# Reading a nanobody interface on Gp13

The target is the protein Gp13, or possibly one domain of it.

Target sequence: MSKINAKEVIATILSELLKDKTIAKFGTDYPTTWNQFPLVIYRTADKPLAVDSDKLELRTEWNITLEIYHQSTVTQIAQQIVDRLSAIGFLCALTDANTAGLKRVICTASGVVDNATKHVYHK

The starting binder is a nanobody: QVQLVESGGGLVQPGRSLRLSCAASGYNVRFLSMAWYRQAPGKQRELVASISASGRTDYADSVKGRFTISRDNGKNTVYLQMNSLKPEDTAVYYCNVVALNYWGQGTQVTVSS

A model of the two together, with the target as the first chain:
Amino acid sequence: MSKINAKEVIATILSELLKDKTIAKFGTDYPTTWNQFPLVIYRTADKPLAVDSDKLELRTEWNITLEIYHQSTVTQIAQQIVDRLSAIGFLCALTDANTAGLKRVICTASGVVDNATKHVYHK
Amino acid sequence: QVQLVESGGGLVQPGRSLRLSCAASGYNVRFLSMAWYRQAPGKQRELVASISASGRTDYADSVKGRFTISRDNGKNTVYLQMNSLKPEDTAVYYCNVVALNYWGQGTQVTVSS
Repeated sequence: MSKINAKEVIATILSELLKDKTIAKFGTDYPTTWNQFPLVIYRTADKPLAVDSDKLELRTEWNITLEIYHQSTVTQIAQQIVDRLSAIGFLCALTDANTAGLKRVICTASGVVDNATKHVYHK
Repeated sequence: QVQLVESGGGLVQPGRSLRLSCAASGYNVRFLSMAWYRQAPGKQRELVASISASGRTDYADSVKGRFTISRDNGKNTVYLQMNSLKPEDTAVYYCNVVALNYWGQGTQVTVSS
């Protein structure tokens, strides 16, 4: 079993919100046409923190940024994302960041994954 | 300290029932999508049932009407009720945290006379 992939974790969570019609669209790239709301755009960054003698990554630091856009309130959408990410161990923070006549919340999530146990913890 | 522990497997005759339990520690099953998979010897692991964080359930065609997935948030546990068991249900059953693709150790279910 290789290291946990936070991109897949986020995509899985957002796919469930899409199926529930809590959001209308998600992706890693900004859309060319801004006509599907609520919209979630996410980015991830990873940093190896420990590697064994075989170059296998033992622990990985993940930083996740989600931007949640809607024409009306985003509060409950953001809370659903926070609840799911926090339940697996990420530390989350929300920042209101309205822009261009849209409601926008930025959710940052961070954690260190132990790739053997799949445990997520804070530094 | 994050663990999924499956239990409730055993040897049973065709037509009987079993209830599998998946006890989670370190996860809050209330906010997570959970699934049961099974793997028979020499076969690929297959999805049996899933329950989303919102409570939506889905089942493999081969178990619809016979198996029921449920969740008890107070006990932080997910269940698989398996009724009308058949020999082809024989497999190791695994609990899974869907978003993490994280698995328990499995519990053996054997259906034979």

The site comprises two helical stretches of the target, Val9 to Asp20 and Asp83 to Ile88, plus loop residue Thr117 and strand residues Lys118 and His119. Numbering is sequential along each chain and follows no antibody scheme. All structures and effects here come from computation, not from experiment. Mutations are always in the binder, and each round starts from the running best.

## The three loops and the helices

Round 1. What does F31R/R56W do?

Prediction: It is strongly deleterious, and no reliable complex emerges. CDR1's Phe31 had rested against target Asp83, Arg84 and Ala87, while CDR2's Arg56 contacted target Lys19 and formed a salt bridge with Asp20. Both side chains change character, so either could be responsible.

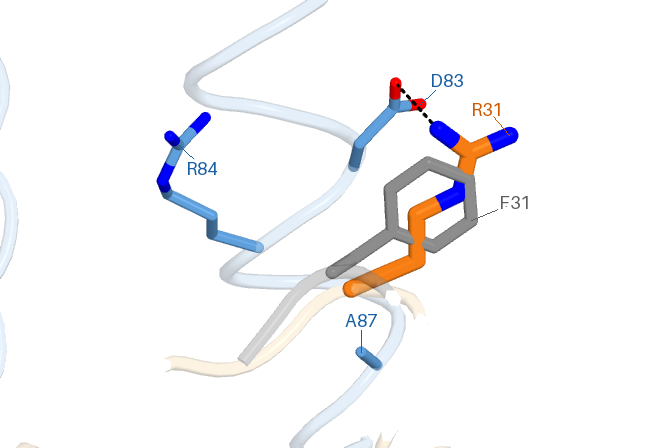
F31R beside target Asp83, Arg84 and Ala87, with the old side chain gray, the new one orange and target residues blue. These views use one predicted model apiece and draw its polar contacts as dashes; some don't hold up in repeat predictions, and the text doesn't count them.

Round 2. How does A99F/L100F in CDR3 fare?

Prediction: The effect is strongly negative, with no dependable pose. Ala99 had grazed target Val9, Thr12 and Ile13, and Leu100 lay against Ile4 and Ile88. Two rings may overcrowd this largely hydrophobic patch.

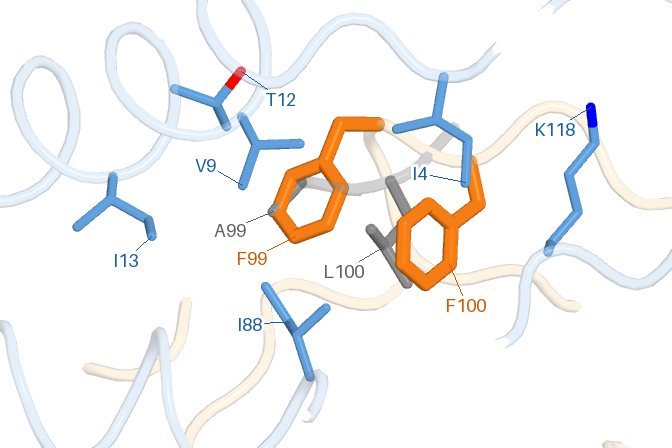
A99F/L100F with target Ile4, Val9, Thr12, Ile13, Ile88 and Lys118.

Round 3. What follows from N28Y/S33N in CDR1?

Prediction: The pair is highly deleterious, leaving the placement uncertain. Asn28 had only brushed target Ala87, and Ser33 hydrogen-bonded to target Glu16. Asparagine can also donate hydrogen bonds, so the old contacts offer no clear cause.

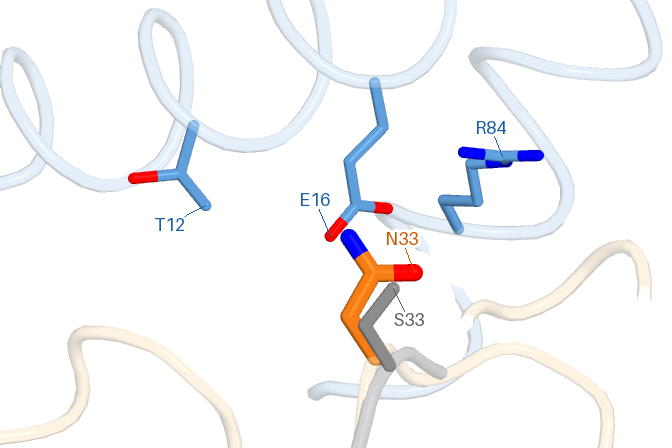
S33N overlaid on the earlier pose, with target Thr12, Glu16 and Arg84.

Round 4. What is the effect of G26E/R56N?

Prediction: It is beneficial and gives a new running best. Gly26 hardly met the target, whereas Glu26 leans on His119, and binder Asn28 now lies against target Ala87 with a backbone-to-backbone hydrogen bond. Asn56 has no lasting contact, and both the salt bridge and binder Ser54's hydrogen bond to target Asp20 disappear. The CDR1 gains may outweigh these CDR2 losses.

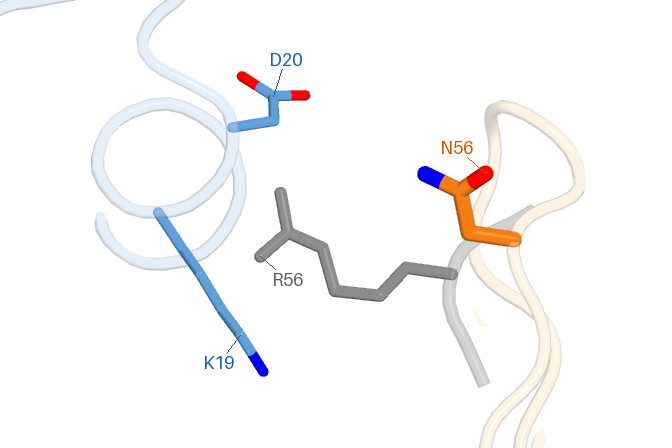
R56N with target Lys19 and Asp20.

Round 5. How does A53T/L100Q compare?

Prediction: The effect is strongly negative, and the binder finds no convincing position. CDR2's Ala53 had skimmed target Arg84, and Leu100 sat among target Ile4, Val9 and Ile88. A polar amide probably suits those greasy neighbors poorly, though Thr53 may contribute.

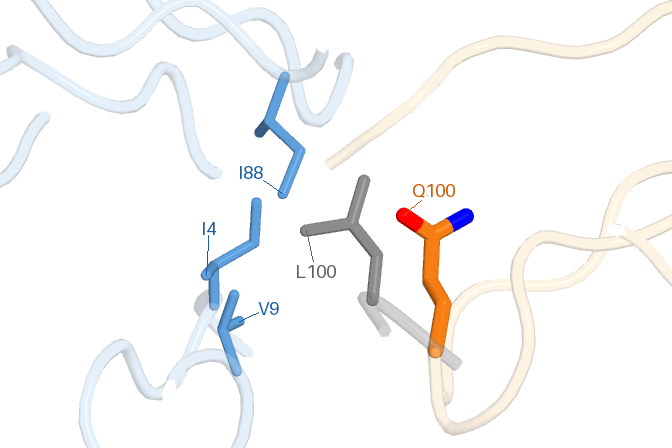
L100Q overlaid on the earlier pose, with target Ile4, Val9 and Ile88.

Round 6. What happens with S33E/N56R?

Prediction: The effect is positive, and this becomes the running best. Arg56 recovers its contact with target Lys19 and its salt bridge to Asp20, which binder Ser54 again hydrogen-bonds. Glu33 replaces serine's hydrogen bond with close contact against target Glu16, despite their like charges. Binder Ser52 and the Ala53 backbone also engage Glu16, so a better-seated CDR2 may offset the repulsion.

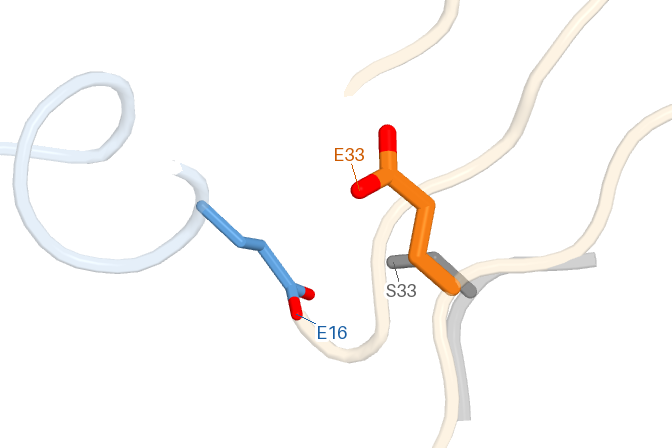
S33E with target Glu16.

Round 7. What does F31Y/A99P bring?

Prediction: It is severely deleterious, without a trustworthy complex. Phe31 had covered target Asp83 and Ala87, and Ala99 touched target Ile13. Proline restricts the backbone and could distort CDR3, but the added hydroxyl at 31 is also a suspect.

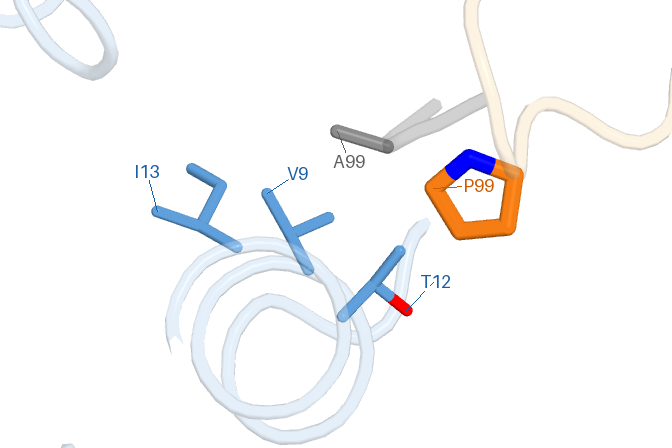
A99P overlaid on the earlier pose, with target Val9, Thr12 and Ile13.

Round 8. How does the binder respond to S52D/Y102M?

Prediction: The effect is strongly negative, and the pose is unresolved. Ser52 had adjoined target Glu16, where aspartate would add another negative charge. Methionine removes the CDR3 ring that lay along target Lys118. Either change could hurt.

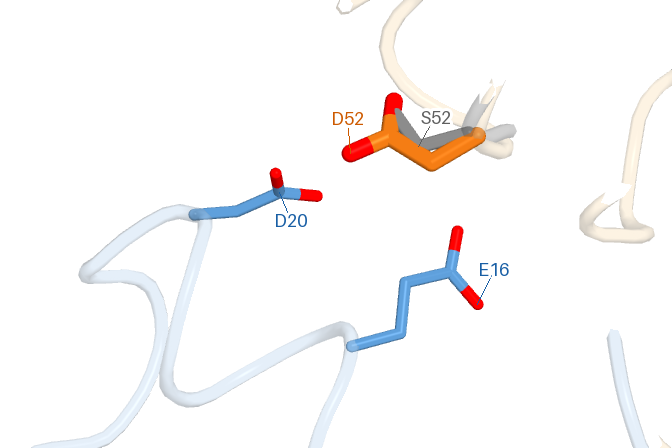
S52D overlaid on the earlier pose, with target Glu16 and Asp20.

Round 9. What comes of F31P/L32D?

Prediction: It is highly deleterious, yielding no credible arrangement. Phe31 and Leu32 had together covered target Asp83, Ala87 and Ile88. Losing the ring and putting a charge against nonpolar residues plausibly dismantles this patch.

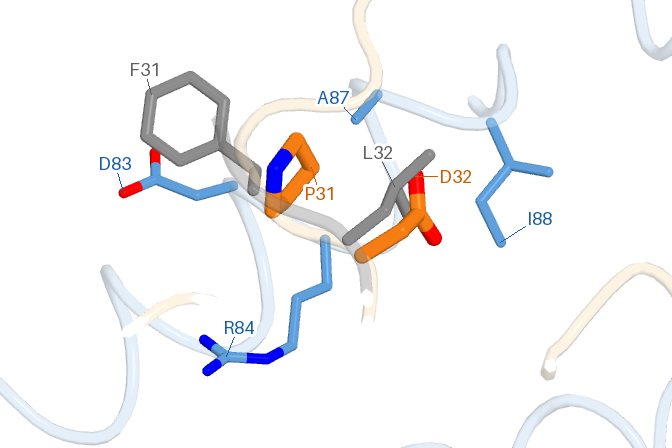
F31P/L32D overlaid on the earlier pose, with target Asp83, Arg84, Ala87 and Ile88.

Round 10. Where does S54R/Y102K lead?

Prediction: The effect is strongly negative, with no reliable docking. Ser54 had hydrogen-bonded to target Asp20, and arginine may be too long there despite its complementary charge. Lysine at 102 would put a positive charge where tyrosine met target Lys118.

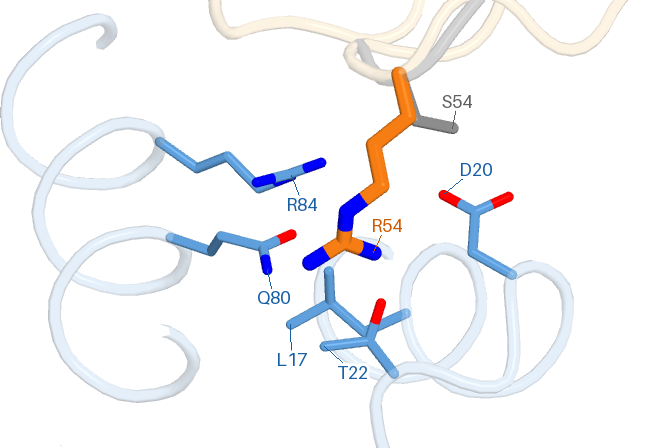
S54R overlaid on the earlier pose, with target Leu17, Asp20, Thr22, Gln80 and Arg84.

## CDR1 and CDR3 around target Ile88

Round 11. What does L32F/E33S change?

Prediction: It is strongly deleterious. Phe32 keeps leucine's contacts with target Ala87 and Ile88 and adds Arg84, while Ser33 regains its hydrogen bond to target Glu16. However, binder Ser52 and Ala53 lose Glu16, and Ala99 shifts from target Ile13 to Thr12. The larger ring may tilt the binder.

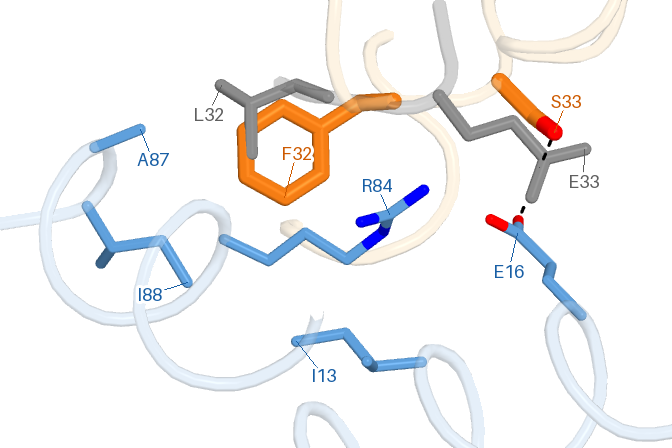
L32F/E33S with target Ile13, Glu16, Arg84, Ala87 and Ile88.

Round 12. How does Y27W/L100I perform?

Prediction: The pair is beneficial and is carried forward as the running best. In CDR1, Tyr27's hydrogen bond to the target Lys118 backbone is lost, and Trp27 only grazes the surface. Leu100 had been touching target Ile88; Ile100 also reaches Val9 and makes a backbone hydrogen bond to Lys118. Isoleucine's branched shape may fit better, although neither mutation is tested alone.

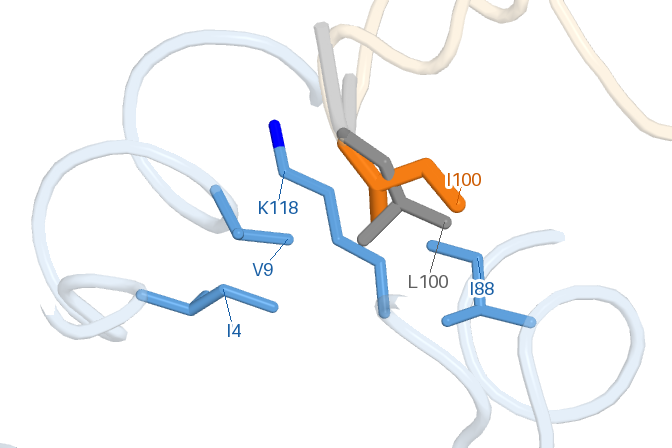
L100I with target Ile4, Val9, Ile88 and Lys118.

## CDR2 and target Glu16 to Asp20

Round 13. What results from S52Y/S54V?

Prediction: The effect is strongly negative. Tyr52 stays against target Glu16 and adds a hydrogen bond to Lys19, but Val54 lacks the hydroxyl that bonded to Asp20. Binder Arg56 also loses its salt bridge, and Glu33 its Glu16 contact. New contacts from binder Trp27 and Asn28 apparently cannot compensate.

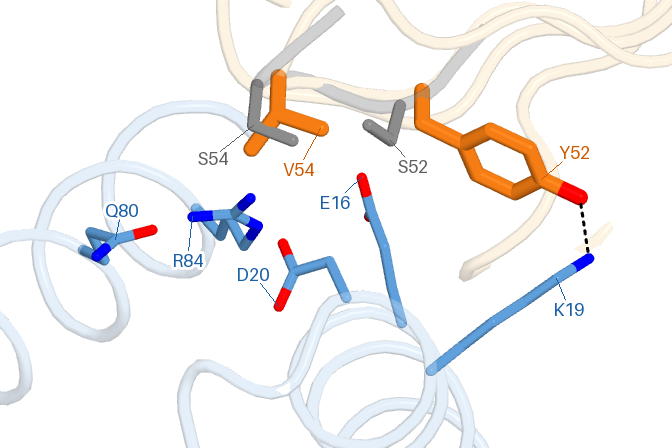
S52Y/S54V with target Glu16, Lys19, Asp20, Gln80 and Arg84.

Round 14. What is expected of A53S/R56E?

Prediction: It is highly deleterious. Ser53 hydrogen-bonds to target Arg84 in place of alanine's backbone bond to Glu16. Glu56 keeps none of arginine's contacts, and binder Ser52 and Ser54 lose their partners too. Repulsion from target Asp20 may push CDR2 away.

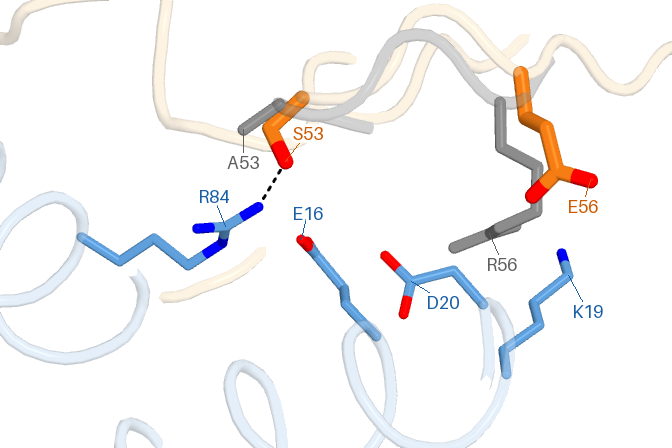
A53S/R56E with target Glu16, Lys19, Asp20 and Arg84.

## CDR1 along target Asp83 to Ile88

Round 15. How does E26D/F31L turn out?

Prediction: The effect is strongly negative. Glu26 by now only brushes target His119, and the shorter Asp26 has no stable partner. Leu31 meets target Asp83 and Ala87 just as phenylalanine did, while binder Glu33 slips off target Glu16. These small differences do not explain so large a drop.

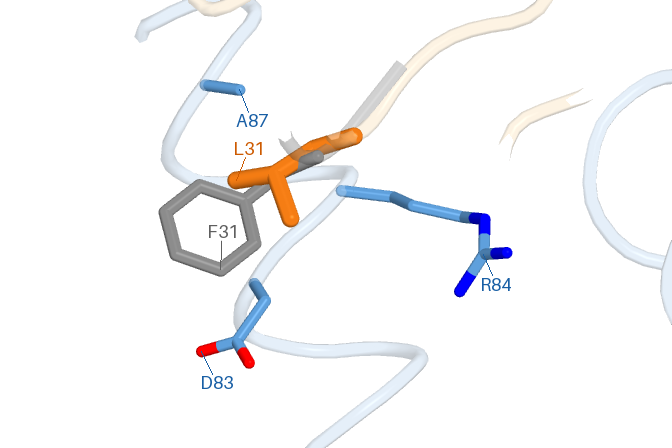
F31L with target Asp83, Arg84 and Ala87.

Round 16. And E26D/L32F?

Prediction: This is strongly deleterious. Asp26 again misses target His119, and Phe32 adds target Arg84 to leucine's contacts, with binder Phe31 engaging it too. As in round 11, binder Ser52 and Ala53 lose target Glu16 and Ala99 leaves Ile13. The repeated pattern suggests that the shared Phe32 shifts the binder.

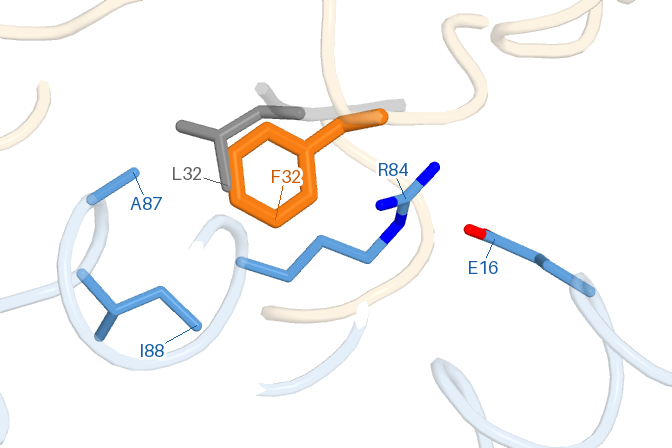
L32F with target Glu16, Arg84, Ala87 and Ile88.

Round 17. What about L32M/N101Y?

Prediction: The effect is large and negative. Met32 preserves leucine's contacts with target Ala87 and Ile88. In CDR3, Asn101's backbone bond to target Lys118 vanishes, and Tyr101 merely skims Glu8 and Thr12. Binder Ala99 and Glu33 also lose contacts, so a displaced CDR3 may disturb its surroundings.

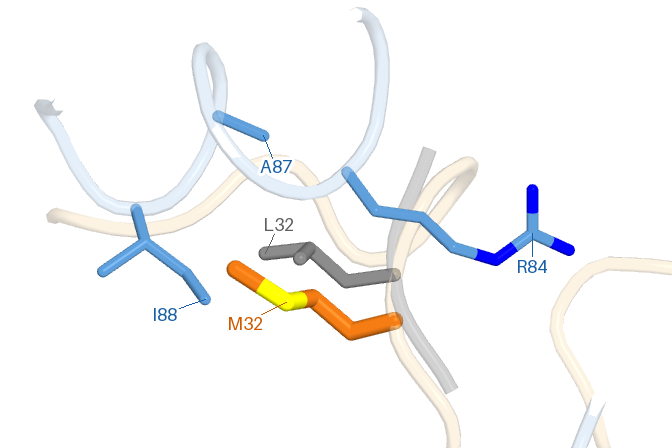
L32M with target Arg84, Ala87 and Ile88.

Round 18. How does F31Y/A53S measure up?

Prediction: It is strongly deleterious. Tyr31 adds target Arg84 to phenylalanine's contacts. Ser53 keeps the backbone bond to target Glu16 and gains hydrogen bonds to Glu16 and Arg84. Only binder Glu33's contact with Glu16 is lost, so the contacts leave this outcome largely unexplained.

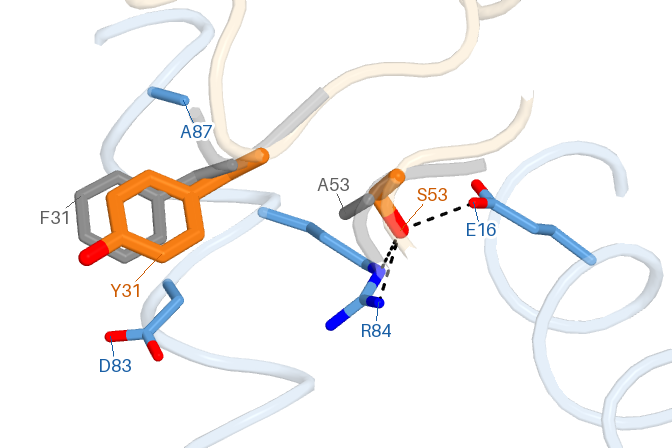
F31Y/A53S with target Glu16, Asp83, Arg84 and Ala87.

Round 19. What does F31Y/R56S do?

Prediction: The effect is strongly negative. Tyr31 retains target Asp83 and Ala87, but Ser56 gives up Lys19 and Asp20, and binder Ser52, Ala53 and Ser54 lose their contacts as well. CDR2 seems to loosen. Still, round 4 improves without Arg56, and every Tyr31 variant fares badly, so the cause remains open.

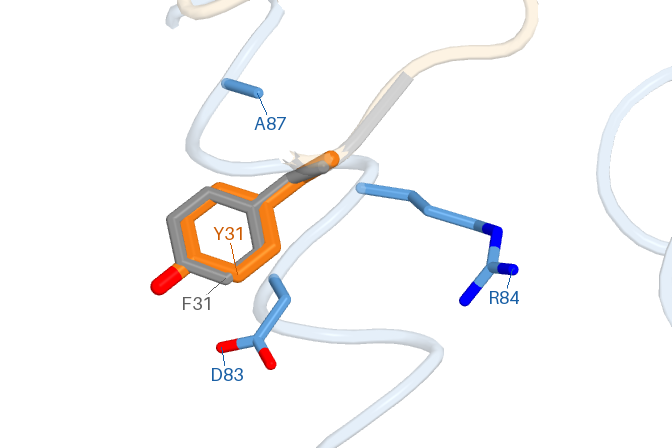
F31Y with target Asp83, Arg84 and Ala87.

## The interface as a whole

The overall best is the round 12 design, which carries G26E/Y27W/S33E/L100I, with Arg56 restored. It is predicted to be far better than the start, and its interface is modelled with confidence.

Its sequence: QVQLVESGGGLVQPGRSLRLSCAASEWNVRFLEMAWYRQAPGKQRELVASISASGRTDYADSVKGRFTISRDNGKNTVYLQMNSLKPEDTAVYYCNVVAINYWGQGTQVTVSS

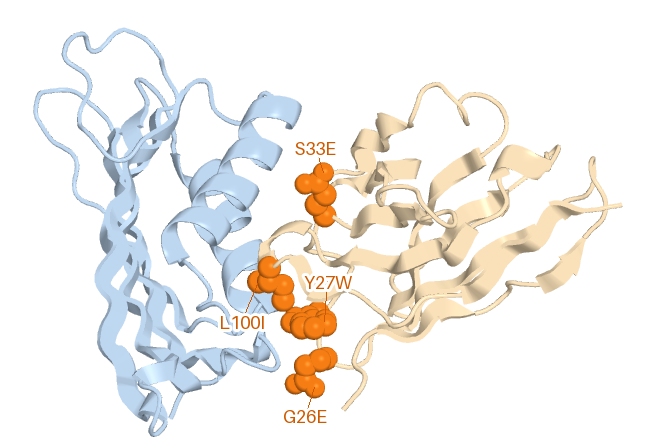
The final complex, with the target pale blue, the binder pale orange and side chains that differ from the start as orange spheres.

Because mutations come in pairs, preferences at single positions are inferences. The predictions favor hydrophobic side chains of closely matched size: binder Phe31 and Leu32 over target Asp83, Ala87 and Ile88, a small Ala99 against Ile13, and a branched aliphatic Ile100 against Val9 and Ile88. At target Lys118, they favor backbone hydrogen bonds from binder Ile100 and Asn101, with the Tyr102 ring alongside.

Around target Glu16, Lys19 and Asp20, they favor small binder residues at 52 and 53, a serine hydroxyl at 54 and a positive Arg56. Binder Glu33 is accommodated despite its charge, while Glu26 and Trp27 accompany gains but make little direct contact in the final model.

The predictions disfavor variants with tyrosine at binder position 31, rings at 32 or 99 to 101, proline at 31 or 99, polar replacements at 32 or 100, and acids at 52 or 56. Extra contacts are no guarantee of a predicted gain, especially when CDR2 loses its hold on target Glu16 and Asp20.